# Reading a minibinder interface through its side chains

The starting design is a 67-residue minibinder with four strands and a helix, sitting with its strands against the target. That target is an NADH:ubiquinone oxidoreductase 30kDa subunit domain-containing protein from Chloroflexota.

Target sequence: MAQHHNQGPPEESPPDFDQLSQSRRELLALVEDVFQQFHPQPGVLKDLPQLKVDSGSIASLCQTAKDDPRLDFKLLLCLACVDYEKYFQLVYFLQSLTHEQTLVIKTDVPYENPSLPSVTSVWQAADWYEREAHDLFGVDFDGHPDLAPLLLYEEFEGYPGRKEYPLNDYEEF

Starting binder: GEKQERIVYIMRDKDGKLRARIFKITLNPDGTPKKLKIYEMPYDKFLEYLKDDISDPNIRIRIIDGR

The binder's Ile7, Phe23, Ile25 and Pro33 cover a largely hydrophobic patch that includes target Trp128, Leu136, Leu151 and Pro160. Binder Tyr9 and Arg62 make polar contacts with target Glu132, while the binder's third strand lies near the target's C-terminal tail.

All structures and outcomes here are computed predictions, plausible but untested by experiment. Each variant edits the running best binder and is compared with it.

## 1. Leu36Val

Leu36, on the binder's third strand, rests against target Tyr153 and Phe156. Does valine raise, lower, or preserve binding?

Prediction: Preserves it. Val36 keeps target Tyr153 and trades Phe156 for Leu152, so a smaller hydrophobic side chain seems adequate. With no clear gain, the start remains the running best.

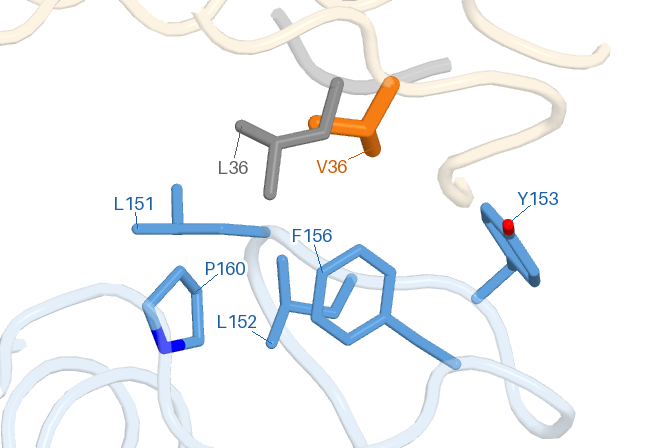
Leu36Val, with the old side chain gray, the new one orange, and target residues including Leu152, Tyr153 and Phe156 blue. These views use one predicted model apiece and draw its polar contacts as dashes; the text goes by what most predictions agree on, which may be fewer bonds.

## 2. Glu40Ala

Farther along that strand, Glu40 touches target Leu167. What is the verdict on alanine?

Prediction: Beneficial, and Glu40Ala is carried forward. Ala40 still touches target Leu167 and adds a backbone-to-backbone hydrogen bond with target Tyr170, while binder Arg6, Val8 and Ile22 meet target Phe173. A small, uncharged side chain probably lets the acidic tail settle alongside the strand.

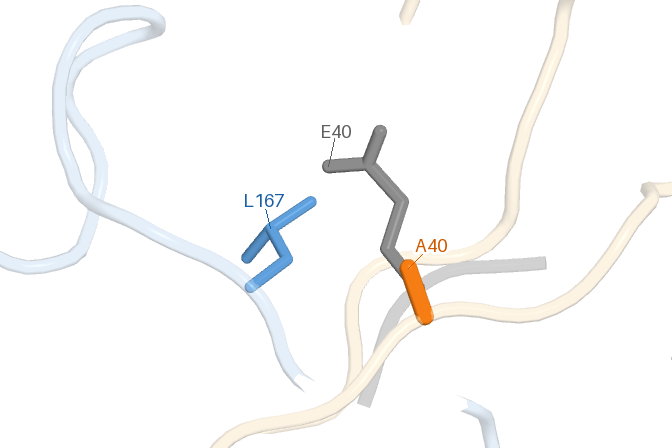
Glu40Ala beside target Leu167.

## 3. Pro33Tyr

Pro33 sits in a binder loop against the target stretch from Leu150 to Tyr153. Is tyrosine a gain, a loss, or a wash?

Prediction: A wash, so proline stays. Tyr33 keeps target Leu150 and Leu151 as the binder shifts. Binder Arg19 gains a salt bridge to target Asp169, but binder Arg6 and Val8 leave target Phe173. These changes may roughly cancel.

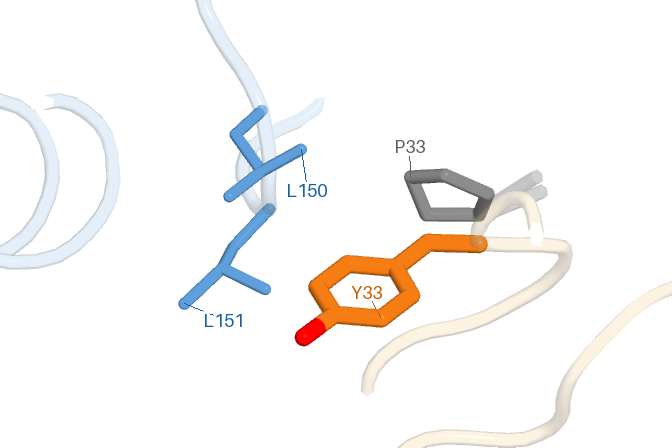
Pro33Tyr near target Leu150 and Leu151, with the old binder laid onto the new pose.

## 4. Ala40Phe + Gly66Phe

Binder Ala40 contacts target Leu167 and Tyr170, while Gly66, in a loop, grazes target Val82 and Tyr84. Do phenylalanines here raise, lower, or preserve binding?

Prediction: They lower it sharply and are dropped. The binder has no reliable placement, so new contacts cannot be read. A bulky ring at position 40 could obstruct the backbone pairing, but either edit might be responsible.

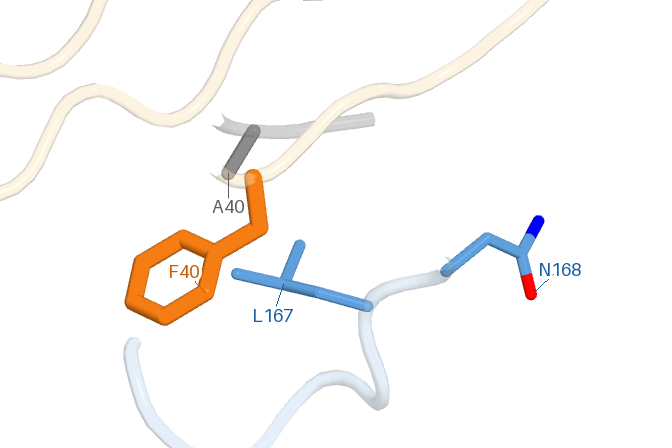
Ala40Phe near target Leu167 and Asn168, with the variant laid onto the earlier design's pose.

## 5. Ile38Thr + Arg60Tyr

Binder Ile38 nestles against target Phe156, Pro160 and Tyr165. Arg60, on the fourth strand, only brushes target Trp128. What is the verdict on this pair?

Prediction: Strongly detrimental, and neither edit is kept. Again the binder cannot be placed with confidence. Putting a smaller, polar threonine among hydrophobic rings is a plausible cause, although its effect cannot be separated from that of Arg60Tyr.

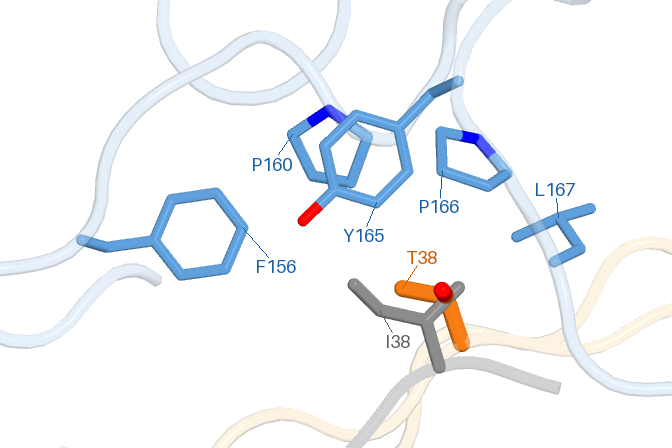
Ile38Thr among target Phe156, Pro160, Tyr165 and Leu167.

## 6. Met11Ile + Arg67Gln

Met11, on the binder's first strand, lightly touches target Gly161 and Lys163. The binder's last residue, Arg67, skims target Tyr84 and Lys163. Gain, loss, or wash?

Prediction: A loss, so the running best stands. Ile11 has no lasting target contact, and Gln67 only grazes target Tyr84. Branched isoleucine may lack methionine's flexible reach, but the pair does not isolate that effect.

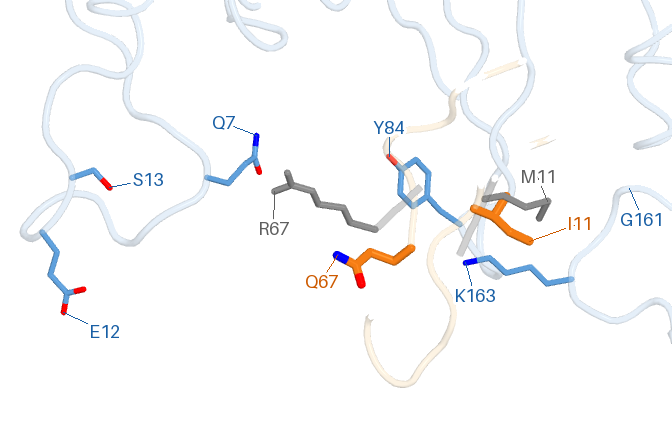
Met11Ile + Arg67Gln, with target residues including Tyr84, Gly161 and Lys163.

## 7. Arg67Gly

Consider removing the side chain of binder Arg67, with its faint contacts to target Tyr84 and Lys163. Does that raise, lower, or preserve binding?

Prediction: Preserves it, and the edit is not adopted. Gly67 still brushes target Tyr84. The arginine appears dispensable, which points toward Met11Ile as the likelier problem in the previous variant.

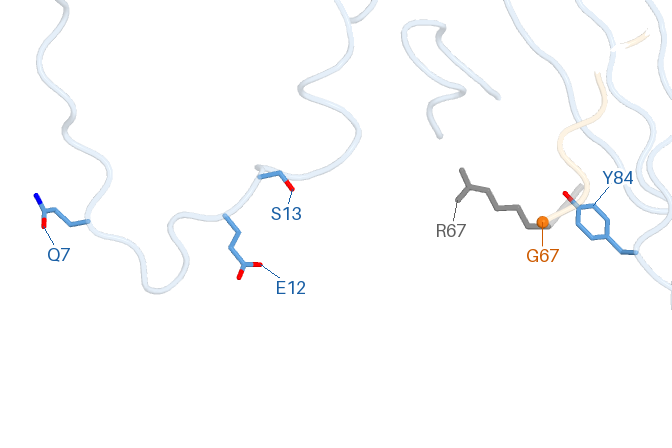
Arg67Gly near target Gln7, Glu12, Ser13 and Tyr84.

## 8. Tyr49Asn

Tyr49, on the binder's helix, leans on the target's last residue, Phe173. What is the verdict on asparagine?

Prediction: Beneficial, and Tyr49Asn joins Glu40Ala in the running best. Asn49 makes no steady contact with the target. The binder shifts, bringing its Ile7 against target Glu132 and its Met11 against target Lys163.

Removing the ring may let the tail sit differently. However, Pro33Tyr produces several of the same contact changes without a benefit, so the contacts do not fully explain this result.

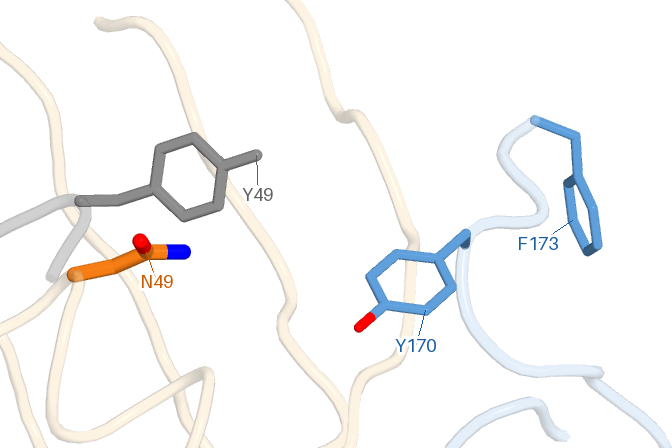
Tyr49Asn near target Tyr170 and Phe173.

## 9. Arg19Tyr + Gly31Glu

Arg19, on the binder's second strand, now forms a salt bridge with target Asp169 and a hydrogen bond to the backbone of target Leu167. Binder Gly31 just reaches target Trp128. Is changing both a gain, a loss, or a wash?

Prediction: A large loss, and both edits are discarded. The binder shifts, Tyr19 only skims target Lys163, and Glu31 finds no stable partner. Losing the salt bridge is a likely cost, though replacing a loop glycine could also hurt.

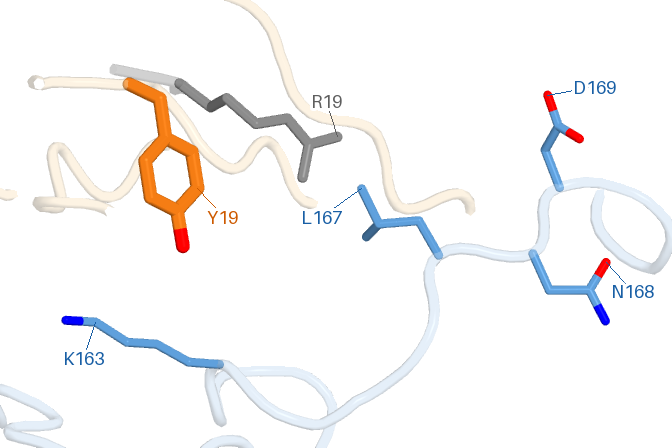
Arg19Tyr with target Lys163, Leu167, Asn168 and Asp169.

## 10. Thr32Ser

Binder Thr32 lies in a loop without a steady target contact. Does serine raise, lower, or preserve binding?

Prediction: Preserves it. Ser32 is equally unengaged, suggesting that the lost methyl group matters little to the interface. The running best keeps threonine.

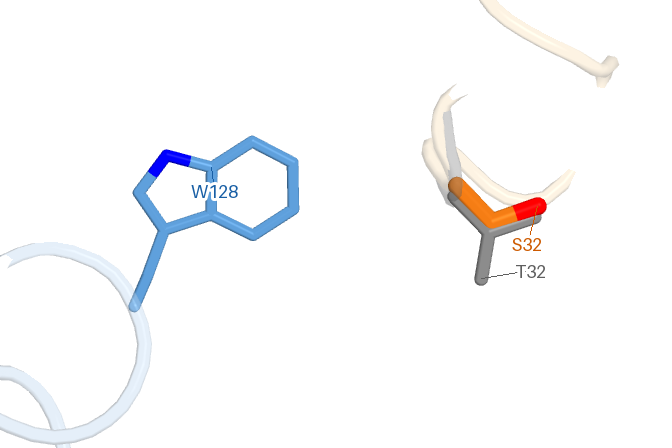
Thr32Ser with target Trp128.

## 11. Met11Trp

In the running best, Met11 lies against target Lys163. What is the verdict on tryptophan?

Prediction: Detrimental, so methionine stays. Trp11 still touches target Lys163, but hydrogen bonds from binder Arg19 to target Leu167 and from binder Gly66 to target Lys163 disappear. The rigid ring may fit less comfortably than a flexible chain, a reading also compatible with the Met11Ile pair.

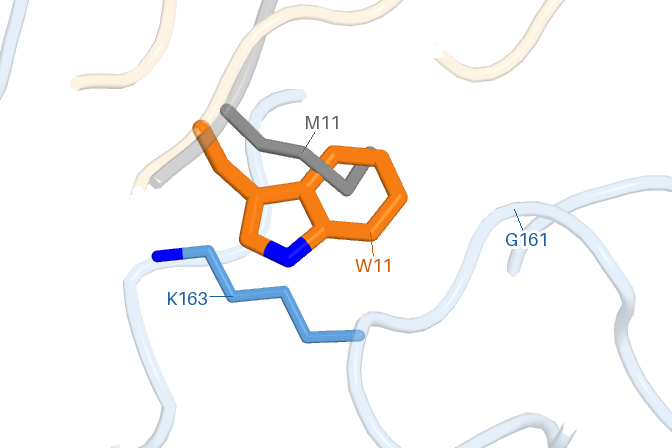
Met11Trp beside target Gly161 and Lys163.

## 12. Arg6Leu + Lys14Tyr

Neither Arg6, on the binder's first strand, nor Lys14, in the following loop, has a steady target contact at this point. Gain, loss, or wash?

Prediction: A gain, and both edits enter the running best. Leu6 stays off the target, while Tyr14 settles against target Glu85, Lys163 and Glu164. The backbone of binder Arg12 also gains a hydrogen bond to target Lys163.

Tyrosine's broad ring may suit those long side chains, but neither edit is tested alone. The hydrogen bonds lost with Met11Trp vanish here too, so they appear replaceable.

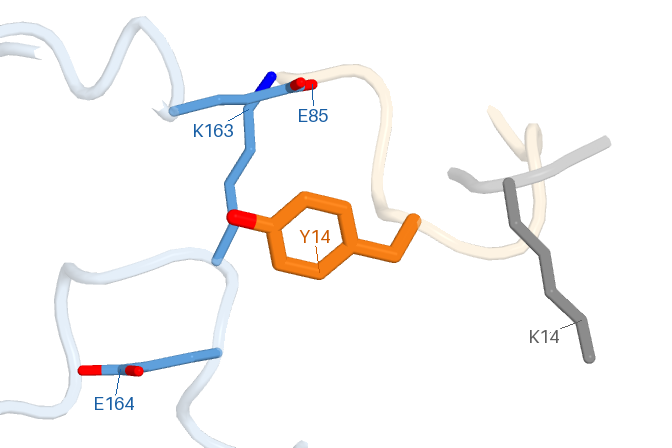
Lys14Tyr with target Glu85, Lys163 and Glu164.

## 13. Phe23Val

Phe23, on the binder's second strand, spans target Leu136, Pro160 and Gly161. Does valine raise, lower, or preserve binding?

Prediction: Lowers it greatly, so phenylalanine remains. Val23 reaches only target Leu136. The binder shifts, its Arg21 loses the hydrogen bond to target Pro160, and its Pro33 leaves target Trp128 and Leu150. Valine is hydrophobic but probably too short to bridge this patch.

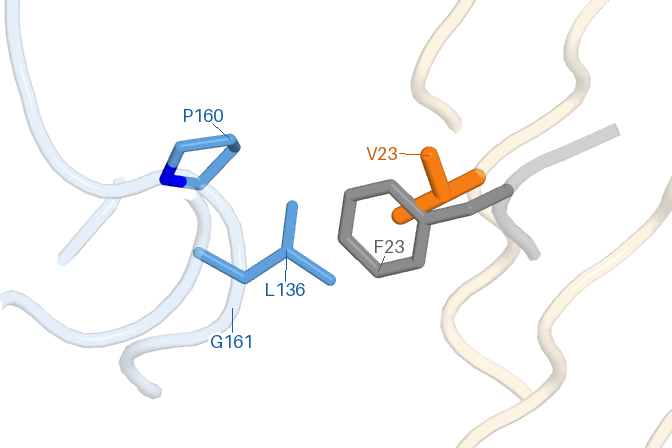
Phe23Val with target Leu136, Pro160 and Gly161.

## 14. Tyr39Arg

Tyr39, on the binder's third strand, rests on target Glu172. What is the verdict on arginine?

Prediction: Neutral, and the edit is left behind. Arg39 lies against target Tyr170 and Phe173, while binder Met41 loses target Tyr170. Despite the acidic neighborhood, no new salt bridge appears, and the variant seems to exchange comparable contacts.

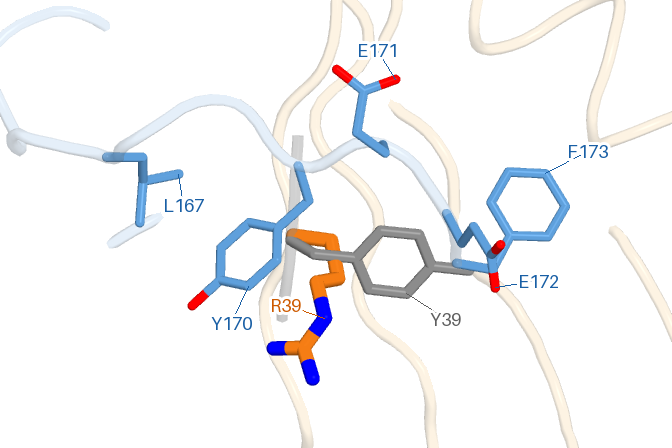
Tyr39Arg alongside target Leu167 and Tyr170 through Phe173.

## 15. Arg19Leu

Binder Arg19 still holds its salt bridge with target Asp169. Is leucine a gain, a loss, or a wash?

Prediction: A large loss, so arginine is retained. Leu19 has no lasting target contact, and the binder shifts, pulling its Pro33 off target Trp128 and Leu150. This single edit isolates position 19. Neither leucine nor the earlier tyrosine can pair with aspartate by charge, suggesting that a long, positive side chain helps anchor the tail.

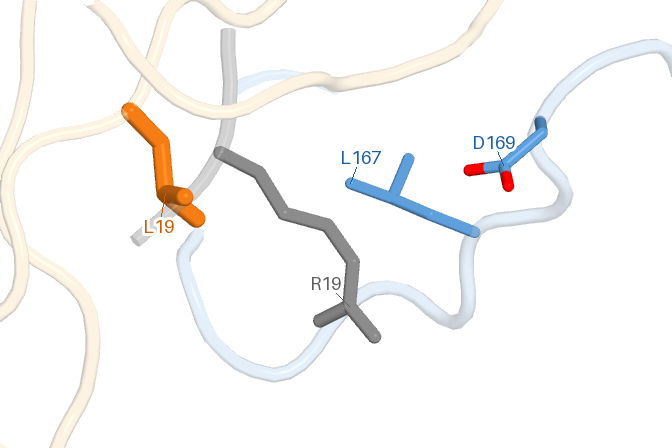
Arg19Leu near target Leu167 and Asp169.

## 16. Asp65Glu

Asp65, on the binder's fourth strand, has no regular partner on the target. Does the longer glutamate raise, lower, or preserve binding?

Prediction: Preserves it, and the running best is unchanged. Glu65 also lacks a partner. Binder Arg67 picks up contacts with target Pro10, Glu12 and Tyr84, but these apparently add little.

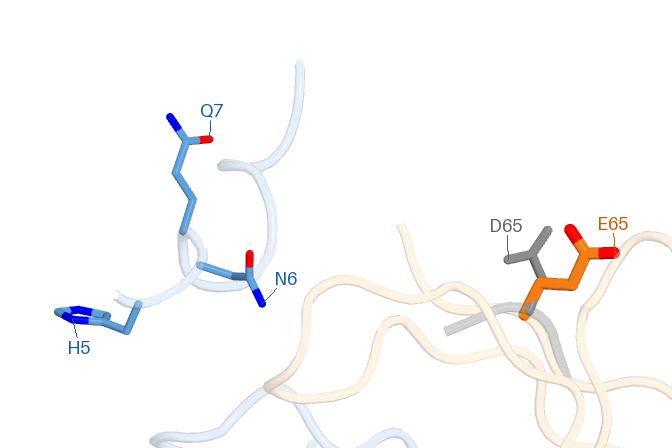
Asp65Glu with target His5, Asn6 and Gln7.

## What this target wants from a binder

The overall best design carries Arg6Leu + Lys14Tyr + Glu40Ala + Tyr49Asn. It is predicted to bind far better than the start, and its interface is modelled with confidence.

Final binder: GEKQELIVYIMRDYDGKLRARIFKITLNPDGTPKKLKIYAMPYDKFLENLKDDISDPNIRIRIIDGR

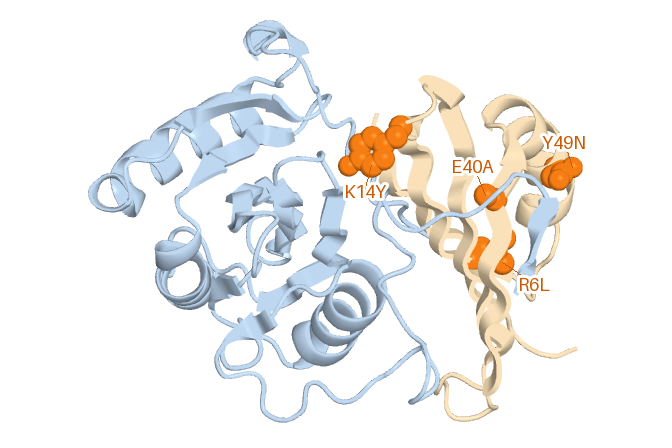
The whole final complex, with the target pale blue, the binder pale orange, and side chains that differ from the start as orange spheres.

The predictions favor a hydrophobic center. Binder position 23 wants a large side chain such as phenylalanine to span target Leu136 and Pro160. Binder Ile38 covers target Phe156, Pro160 and Leu167, although the evidence for its importance comes from a paired edit.

Along the target's acidic tail, they favor arginine at binder position 19, opposite target Asp169, and a small residue at position 40, whose backbone pairs with target Tyr170. On the binder's helix, asparagine is preferred to tyrosine at position 49. Near target Lys163, flexible Met11 fares best among the residues tried, and Tyr14 is favored together with Leu6.

Binder Tyr9 and Arg62 engage target Glu132, and binder Arg21 hydrogen-bonds to the target backbone, but no variant tests these positions. The single edits at binder positions 32, 33, 36, 39, 65 and 67 make little predicted difference.

The predictions argue most clearly against shrinking Phe23 or removing the charge of Arg19, and also against tryptophan at position 11. More tentatively, they discourage bulk at position 40 and a small polar residue at position 38.